Our starting design is a nanobody that sits against a helix and a neighbouring strand of a DUF4326 domain-containing protein from Mycobacteroides abscessus. All the structures and binding outcomes we will see come from computation, not experiment.

The target sequence: MSEPKRIQMTRKEPWRHLHPAAIIVARPTKWGNPCRIGSVIHCSSAGKSWTRRMTAEDAVSYFEIDLRNDLLPFRIADVQAELAGHDLACWCRLEDEHGNRVPCHADVLLEIANQSCAAPNPAVR

The starting nanobody, numbered sequentially along its chain: QVQLVESGGGLVQAGGSLRLSCAASRSLSSRTVWGWYRQAPGKQRELVADINDGGIIRYADSVKGRFTIARDNAKNTAYLQMNSLKPEDTAVYYCNALNLTGGPGTLWGQGTQVTVSS

Folding the sequences together gives this model.
Amino acid sequence: MSEPKRIQMTRKEPWRHLHPAAIIVARPTKWGNPCRIGSVIHCSSAGKSWTRRMTAEDAVSYFEIDLRNDLLPFRIADVQAELAGHDLACWCRLEDEHGNRVPCHADVLLEIANQSCAAPNPAVR
Amino acid sequence: QVQLVESGGGLVQAGGSLRLSCAASRSLSSRTVWGWYRQAPGKQRELVADINDGGIIRYADSVKGRFTIARDNAKNTAYLQMNSLKPEDTAVYYCNALNLTGGPGTLWGQGTQVTVSS
Repeated sequence: MSEPKRIQMTRKEPWRHLHPAAIIVARPTKWGNPCRIGSVIHCSSAGKSWTRRMTAEDAVSYFEIDLRNDLLPFRIADVQAELAGHDLACWCRLEDEHGNRVPCHADVLLEIANQSCAAPNPAVR
Repeated sequence: QVQLVESGGGLVQAGGSLRLSCAASRSLSSRTVWGWYRQAPGKQRELVADINDGGIIRYADSVKGRFTIARDNAKNTAYLQMNSLKPEDTAVYYCNALNLTGGPGTLWGQGTQVTVSS
């Protein structure tokens, strides 16, 4: 029995055959990240302003912030009820050319959906 | 227990300015994301602005160019400078602090009323 994991959807491999129970979390499903990698974002620091392109890390951070602050069309409870125990499929690469994990909003969904009681907060209750 | 306390709200005429402050009762992680949200009667709560630990800011389209968010980590405080206020900015403004690396949980202030008269 393997832990739920992130699956990269590709046209090169029959990912759905290998992972028939995986749930697609890419746009246009409701689980998709509305933040687009490569979009222009505005930055300000020390009285200077500039723009840059949104990175994968930026997009994932904004996704998690918006989920935890109830700004998405679904809530944490929906993630837990519908995604727990499932592999999650998205187009995002799993690793970069150096073998480092590439961030994806699916990682946020996996963690929230499968939060276990294995490390409960001592102040539960 | 950490509490967020907003101050600086009130009544102001259209075109005026207000500066909101939000102070945490204890030191927060430097990785905290500070945010300002607002809710007008009969509407859903919406993001006004947030600022992360790297100084990267989001603004709602409706406030770009008029509002400025800032943070002061030494004082555990976030600020929202609101200029060129309009009646449609009337709402309860809520401070938010979220630590994405320290586990789940969001801190919210009790809110401060901002009323912009025409």

On the helix, target N69 hydrogen-bonds with the binder's Y37, R45, N96 and T106, and lies against binder W108. The binder's V33, L98 and L100 gather around target I65. From CDR2, R58 rests on target Y62 and forms a salt bridge with target D66, while I56 and I57 reach the strand. Every change is in the binder, and each design is compared with the baseline, the best one so far.

We begin with G55Y, at a CDR2 glycine that only grazes target S44. Computed binding stays about the same, so we keep the baseline. The tyrosine lies against target S45 and makes a backbone hydrogen bond with S44, but these contacts bring no clear gain.

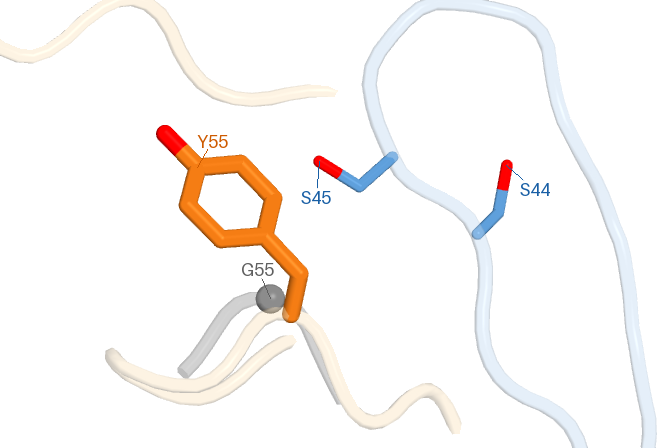
G55Y beside target S44 and S45, with the old side chain in gray, the new one in orange and target residues in blue. Dashes in these pictures mark polar contacts in a single prediction; a bond that most other predictions lack is treated as absent in the text.

Next is V33S/N96L/L100A/G105Y. V33, in CDR1, touches target I65. In CDR3, N96 bonds to target N69, L100 covers target S61, E64 and I65, and G105 has no regular partner. Computed binding goes down sharply. The nanobody cannot be placed with confidence; removing nonpolar surface and a hydrogen-bonding group together may leave too little grip on the helix.

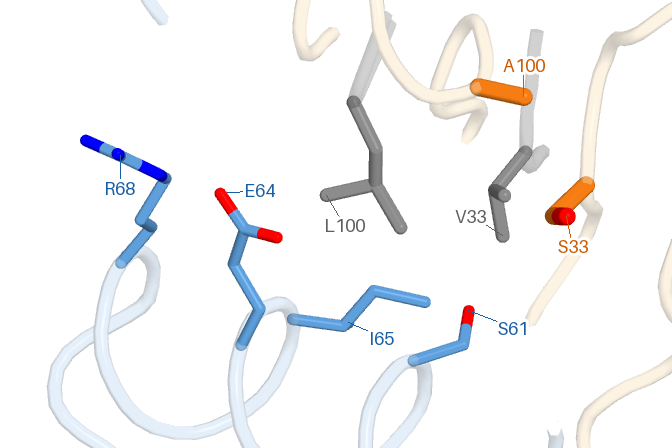
L100A and V33S, with target S61, E64, I65 and R68.

G55S/I57Y/L98F/L100I alters both sides of the interface. G55 and I57 sit by target S44, L98 meets target I65 and R68, and L100 lies along the helix. This design is predicted to bind more weakly. S55 only skims the strand, Y57 touches target C43 and S44, and F98 keeps the leucine's partners. I100 loses steady contact, a plausible cause, though the changes cannot be separated.

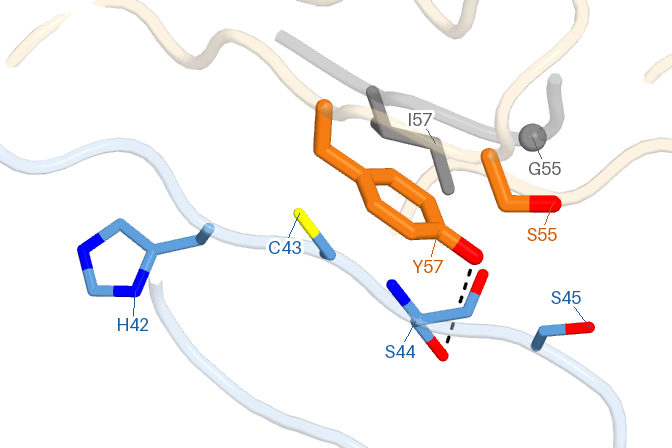
I57Y and G55S, with target H42, C43, S44 and S45.

In I57T/N99L/G102D/P104S, only I57 has a steady partner to begin with, target S44; the others are in CDR3. The predicted effect is strongly negative. T57 hydrogen-bonds to the backbone of target H42, but the pose shifts and binder L100 leaves target S61 and I65. The new CDR3 residues find no lasting contacts, so they may act by reshaping the loop.

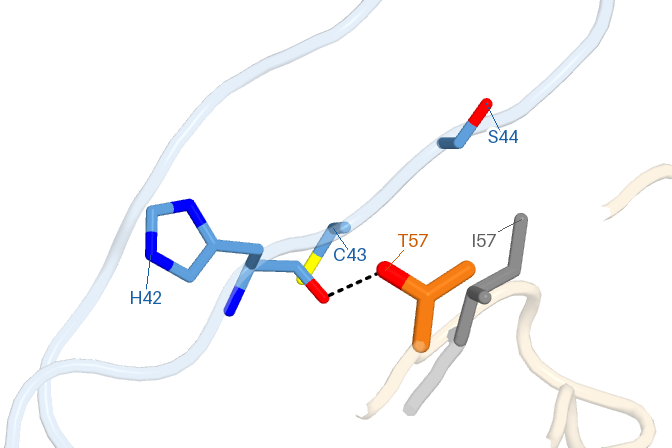
I57T, with target H42, C43 and S44.

I57V/T106N shortens the residue on target S44 and replaces a CDR3 threonine bonded to target N69. Computed binding goes up, and this becomes the baseline. V57 rests on target H42 and pairs with it backbone to backbone, while N106 preserves the bond to N69. Binder I56 moves from target C43 to Y62. In the framework, R45 gains a salt bridge with target D70 and L47 meets target L71. The whole nanobody seems better seated, though either change could be responsible.

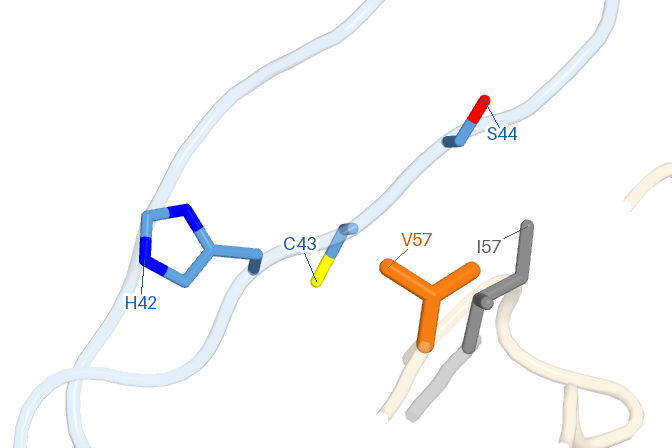
I57V, with target H42, C43 and S44.

Now consider I56N/R58L. I56 lies against target I41 and Y62, and R58 contacts that same tyrosine while pairing with target D66. The design is predicted to bind far more weakly. No reliable pose emerges. Putting an amide into a nonpolar patch and removing the charge opposite D66 could both be costly.

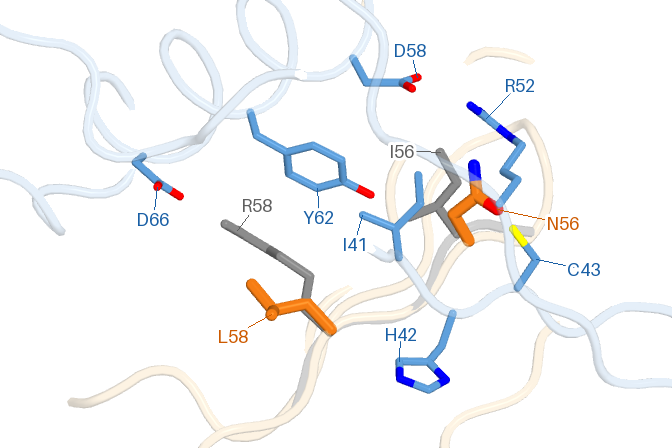
I56N and R58L laid onto the earlier design's pose, with target I41, Y62 and D66.

L100S/N106L replaces the leucine on target E64 and I65 and the asparagine bonded to target N69. Computed binding falls steeply. S100 has no steady partner, and L106 leans on target R68, its side chain unable to hydrogen-bond. The pose moves, bringing binder I56 to target C43 and R52 but taking binder L47 off target L71. Each position probably needs the chemistry it has given up.

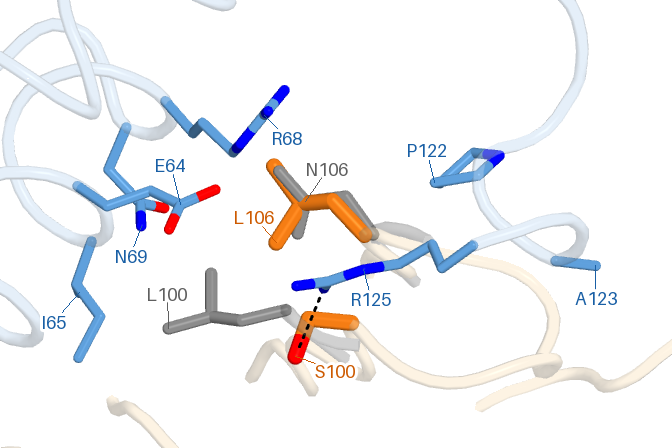
L100S and N106L, with target E64, I65, R68 and N69.

G54S changes a CDR2 glycine that brushes target W50. The predicted effect is neutral, and the baseline stands. The serine merely brushes target R52 instead. Binder I56 gains a backbone hydrogen bond to target Y62 while the salt bridge from binder R45 to target D70 disappears, perhaps an even trade.

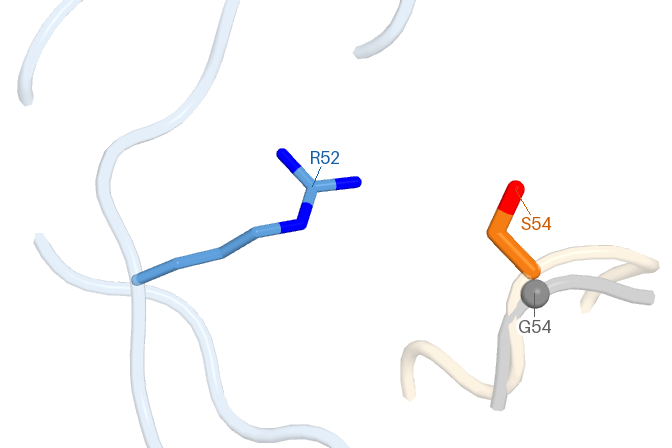
G54S, with target R52.

Then comes G55Y/I56V/T101G/G103N. G55 by now pairs with the backbone of target S44, I56 touches target I41 and Y62, and the CDR3 positions have no steady contacts. This design is predicted to bind more tightly, so all its changes carry forward. Y55 keeps the backbone bond and lies on target S44 and S45. V56 retains its partners and adds target C43, which binder V57 now reaches too. Since G55Y did little alone earlier, a closer fit of valine against the strand is an attractive explanation, but the CDR3 changes could help without touching the target.

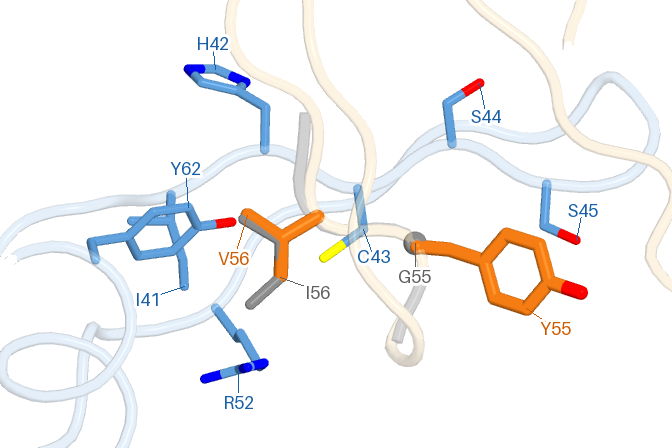
I56V and G55Y, with target I41, C43, S44, S45 and Y62.

L98V shortens the CDR3 leucine resting on target I65. Computed binding hardly moves, and we keep leucine. Valine makes only glancing contact with target I65 and N69, and binder Y55 comes off target S44. The leucine's contact apparently contributes little here.

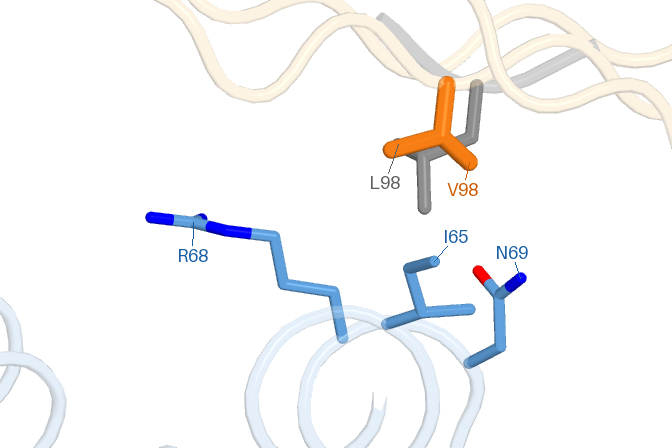
L98V, with target I65, R68 and N69.

D50W/V56Y puts large rings into CDR2, where D50 grazes target Y62 and I65 and V56 meets target I41, C43 and Y62. We get a large drop in computed binding. Binder W50 lies on Y62 and I65 and bonds to target D66, while Y56 adds target R52 and D58. But the pose shifts, breaking the links from binder R45 to target D70 and from binder N52 to target Y62. Despite their new contacts, the rings probably crowd the nanobody out of position.

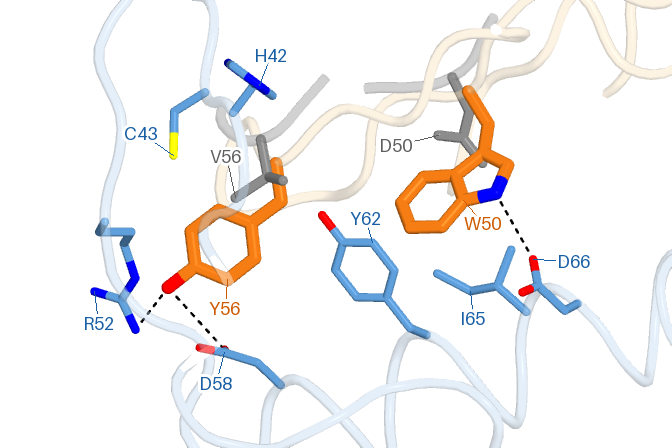
V56Y and D50W, with target C43, R52, D58, Y62, I65 and D66.

With V56L/N96S, we lengthen the valine between target I41, C43 and Y62 and shorten the asparagine bonded to target N69. Predicted binding is much weaker. L56 trades Y62 for target R52, and binder N52 also loses its bond to Y62. S96 seems too short to engage N69 properly, and a new bond from binder N106 to the backbone of target R68 does not compensate.

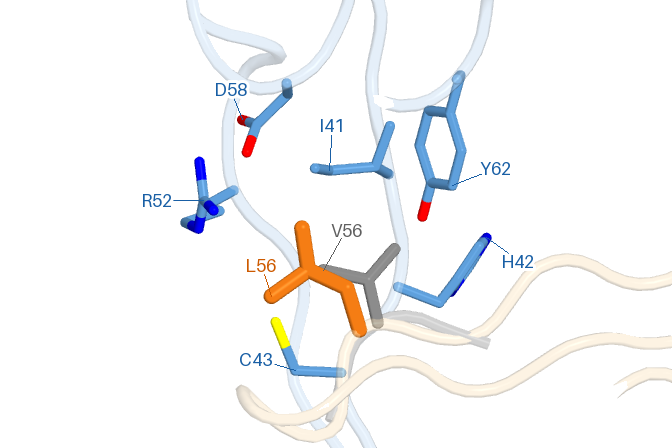
V56L, with target I41, C43, R52 and Y62.

D50L/L100G replaces the aspartate at the edge of target Y62 and I65 and strips away the side chain covering target S61, E64 and I65. The predicted effect is heavily negative. There is no dependable pose to inspect. Glycine may cost both packing and loop rigidity, and the aspartate may matter more than its light contacts suggest.

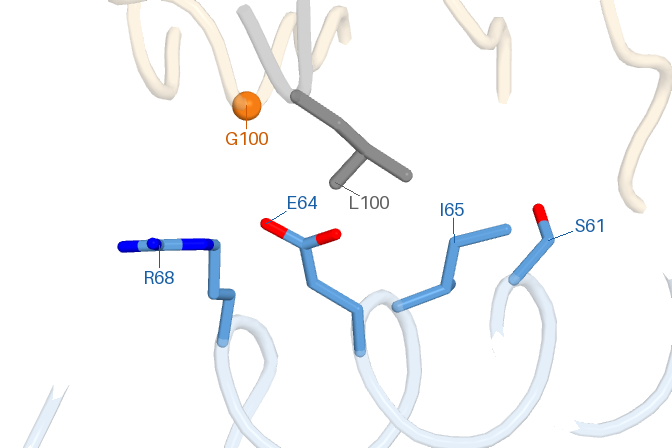
L100G, with target S61, E64, I65 and R68.

Y55K replaces the tyrosine that lies on target S44 and S45 and pairs with the S44 backbone. Computed binding is essentially level, so tyrosine stays. Lysine keeps the backbone bond and touches target S45 and W50, while binder V56 loses target C43. The main chain may matter more here than the side chain.

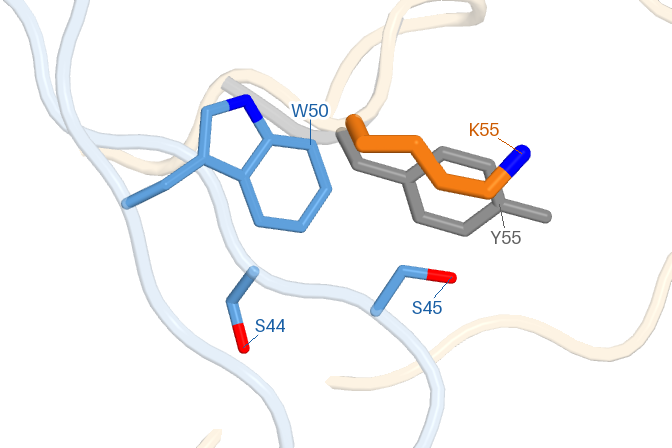
Y55K, with target S44, S45 and W50.

Y55M/V57Y/N96V/L98M changes the residues paired with the backbones of target S44 and H42, the asparagine on target N69, and the leucine on target I65. It is predicted to bind much more weakly. Its placement is uncertain, so we can only infer why: V96 cannot make the side-chain bond to N69, and Y57 may fit the strand less well than valine.

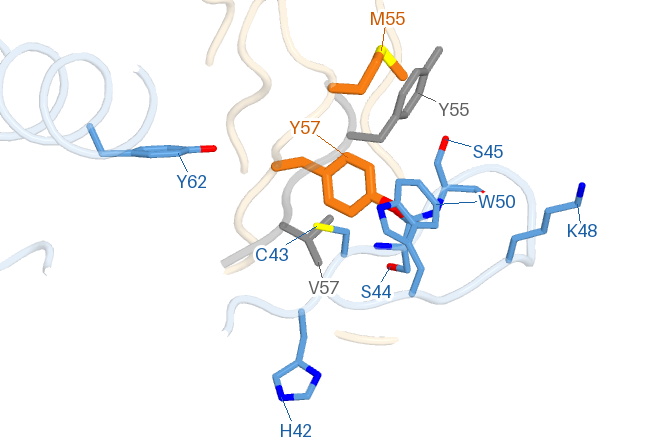
V57Y and Y55M, with target H42, C43, S44 and S45.

Y55S removes the ring from target S44 and S45. The predicted effect is negligible, leaving the baseline in place. Serine touches target W50 and still makes the backbone bond with S44, which supports the idea that this position accepts quite different side chains.

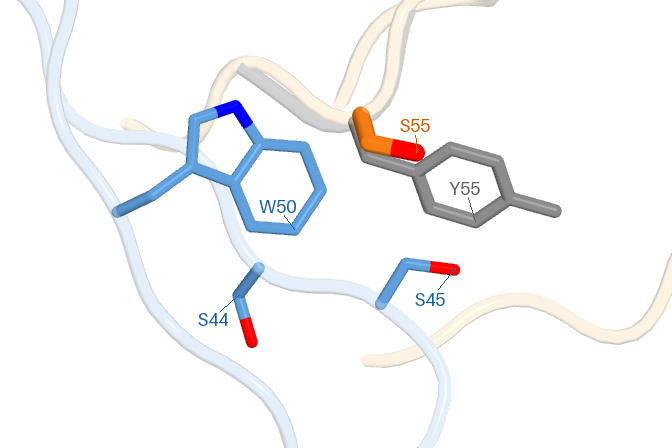
Y55S, with target S44, S45 and W50.

L98F puts a ring in place of the leucine on target I65. Computed binding rises, and we have a new baseline. F98 spans target E64, I65 and R68, probably covering the isoleucine and the nonpolar stems of its charged neighbours more fully. Binder L100 moves from target S61 and I65 to R68, and binder Y55 exchanges target S44 packing for W50. This change stands alone, so it earns the credit, and its earlier appearance was probably dragged down by its companions.

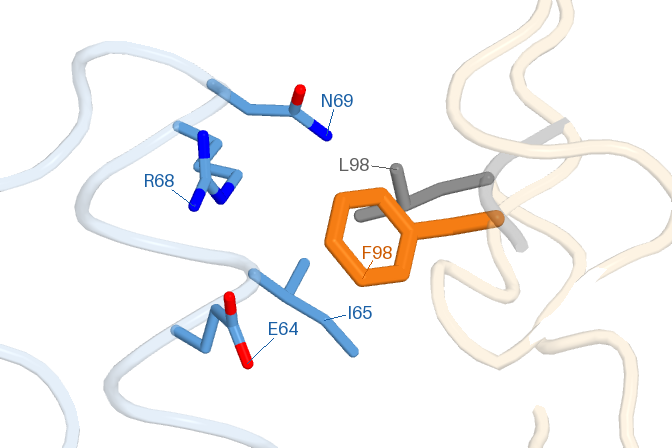
L98F, with target E64, I65, R68 and N69.

In D50I/Y55N/V56T/N96L, the old CDR2 residues respectively graze target Y62, meet target S44, S45 and W50, and touch target I41, C43 and Y62; N96 bonds to target N69. Computed binding goes far down. I50 reaches target I65 and N55 keeps its backbone bond, but T56 retains only Y62, now with a hydrogen bond, and L96 scarcely meets N69. The pose shifts, and although CDR3 gains other helix contacts, binder R45 loses N69, binder Y37 loses target L71 and binder N52 loses Y62. Disruption around N69 and the strand is a likely cause.

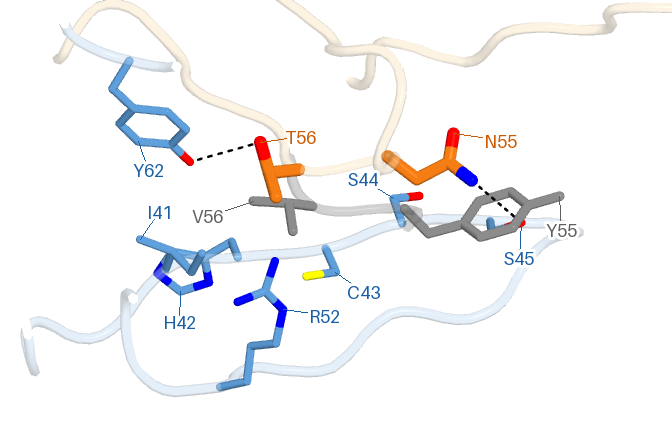
V56T and Y55N, with target I41, C43, S44, S45 and Y62.

The best design overall therefore carries G55Y/I56V/I57V/L98F/T101G/G103N/T106N. It is predicted to bind far more tightly than the start, with a confidently modelled interface.

Its sequence: QVQLVESGGGLVQAGGSLRLSCAASRSLSSRTVWGWYRQAPGKQRELVADINDGYVVRYADSVKGRFTIARDNAKNTAYLQMNSLKPEDTAVYYCNAFNLGGNPGNLWGQGTQVTVSS

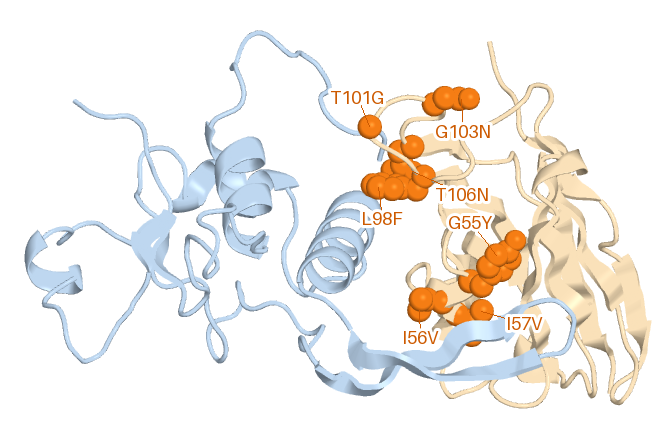
The final complex, with the target in pale blue, the binder in pale orange and side chains that differ from the start as orange spheres.

So what does this target want? Around target N69, the predictions favor hydrogen-bonding side chains at binder Y37, R45, N96 and N106, with W108 alongside. Nearby, binder R45 pairs with target D70 and L47 covers target L71. Along target E64, I65 and R68, they favor nonpolar cover from V33, F98 and L100, with the clearest evidence for the ring at 98.

At the strand, they favor compact valines at binder 56 and 57, with backbone pairing to target H42 and S44. Binder N52 and R58 hold target Y62, and R58 supplies the positive charge opposite target D66. Binder positions 54 and 55 appear tolerant.

The predictions argue against bulky or polar replacements for those valines, against stripping the polar group from 106 or the charge from 58, and against replacing binder D50, N96 or L100. Those warnings come from combined changes, so individual blame is uncertain. Above all, they favor preserving the fit to helix and strand together, since every design that shifts the pose has much lower computed binding, whatever new contacts it makes.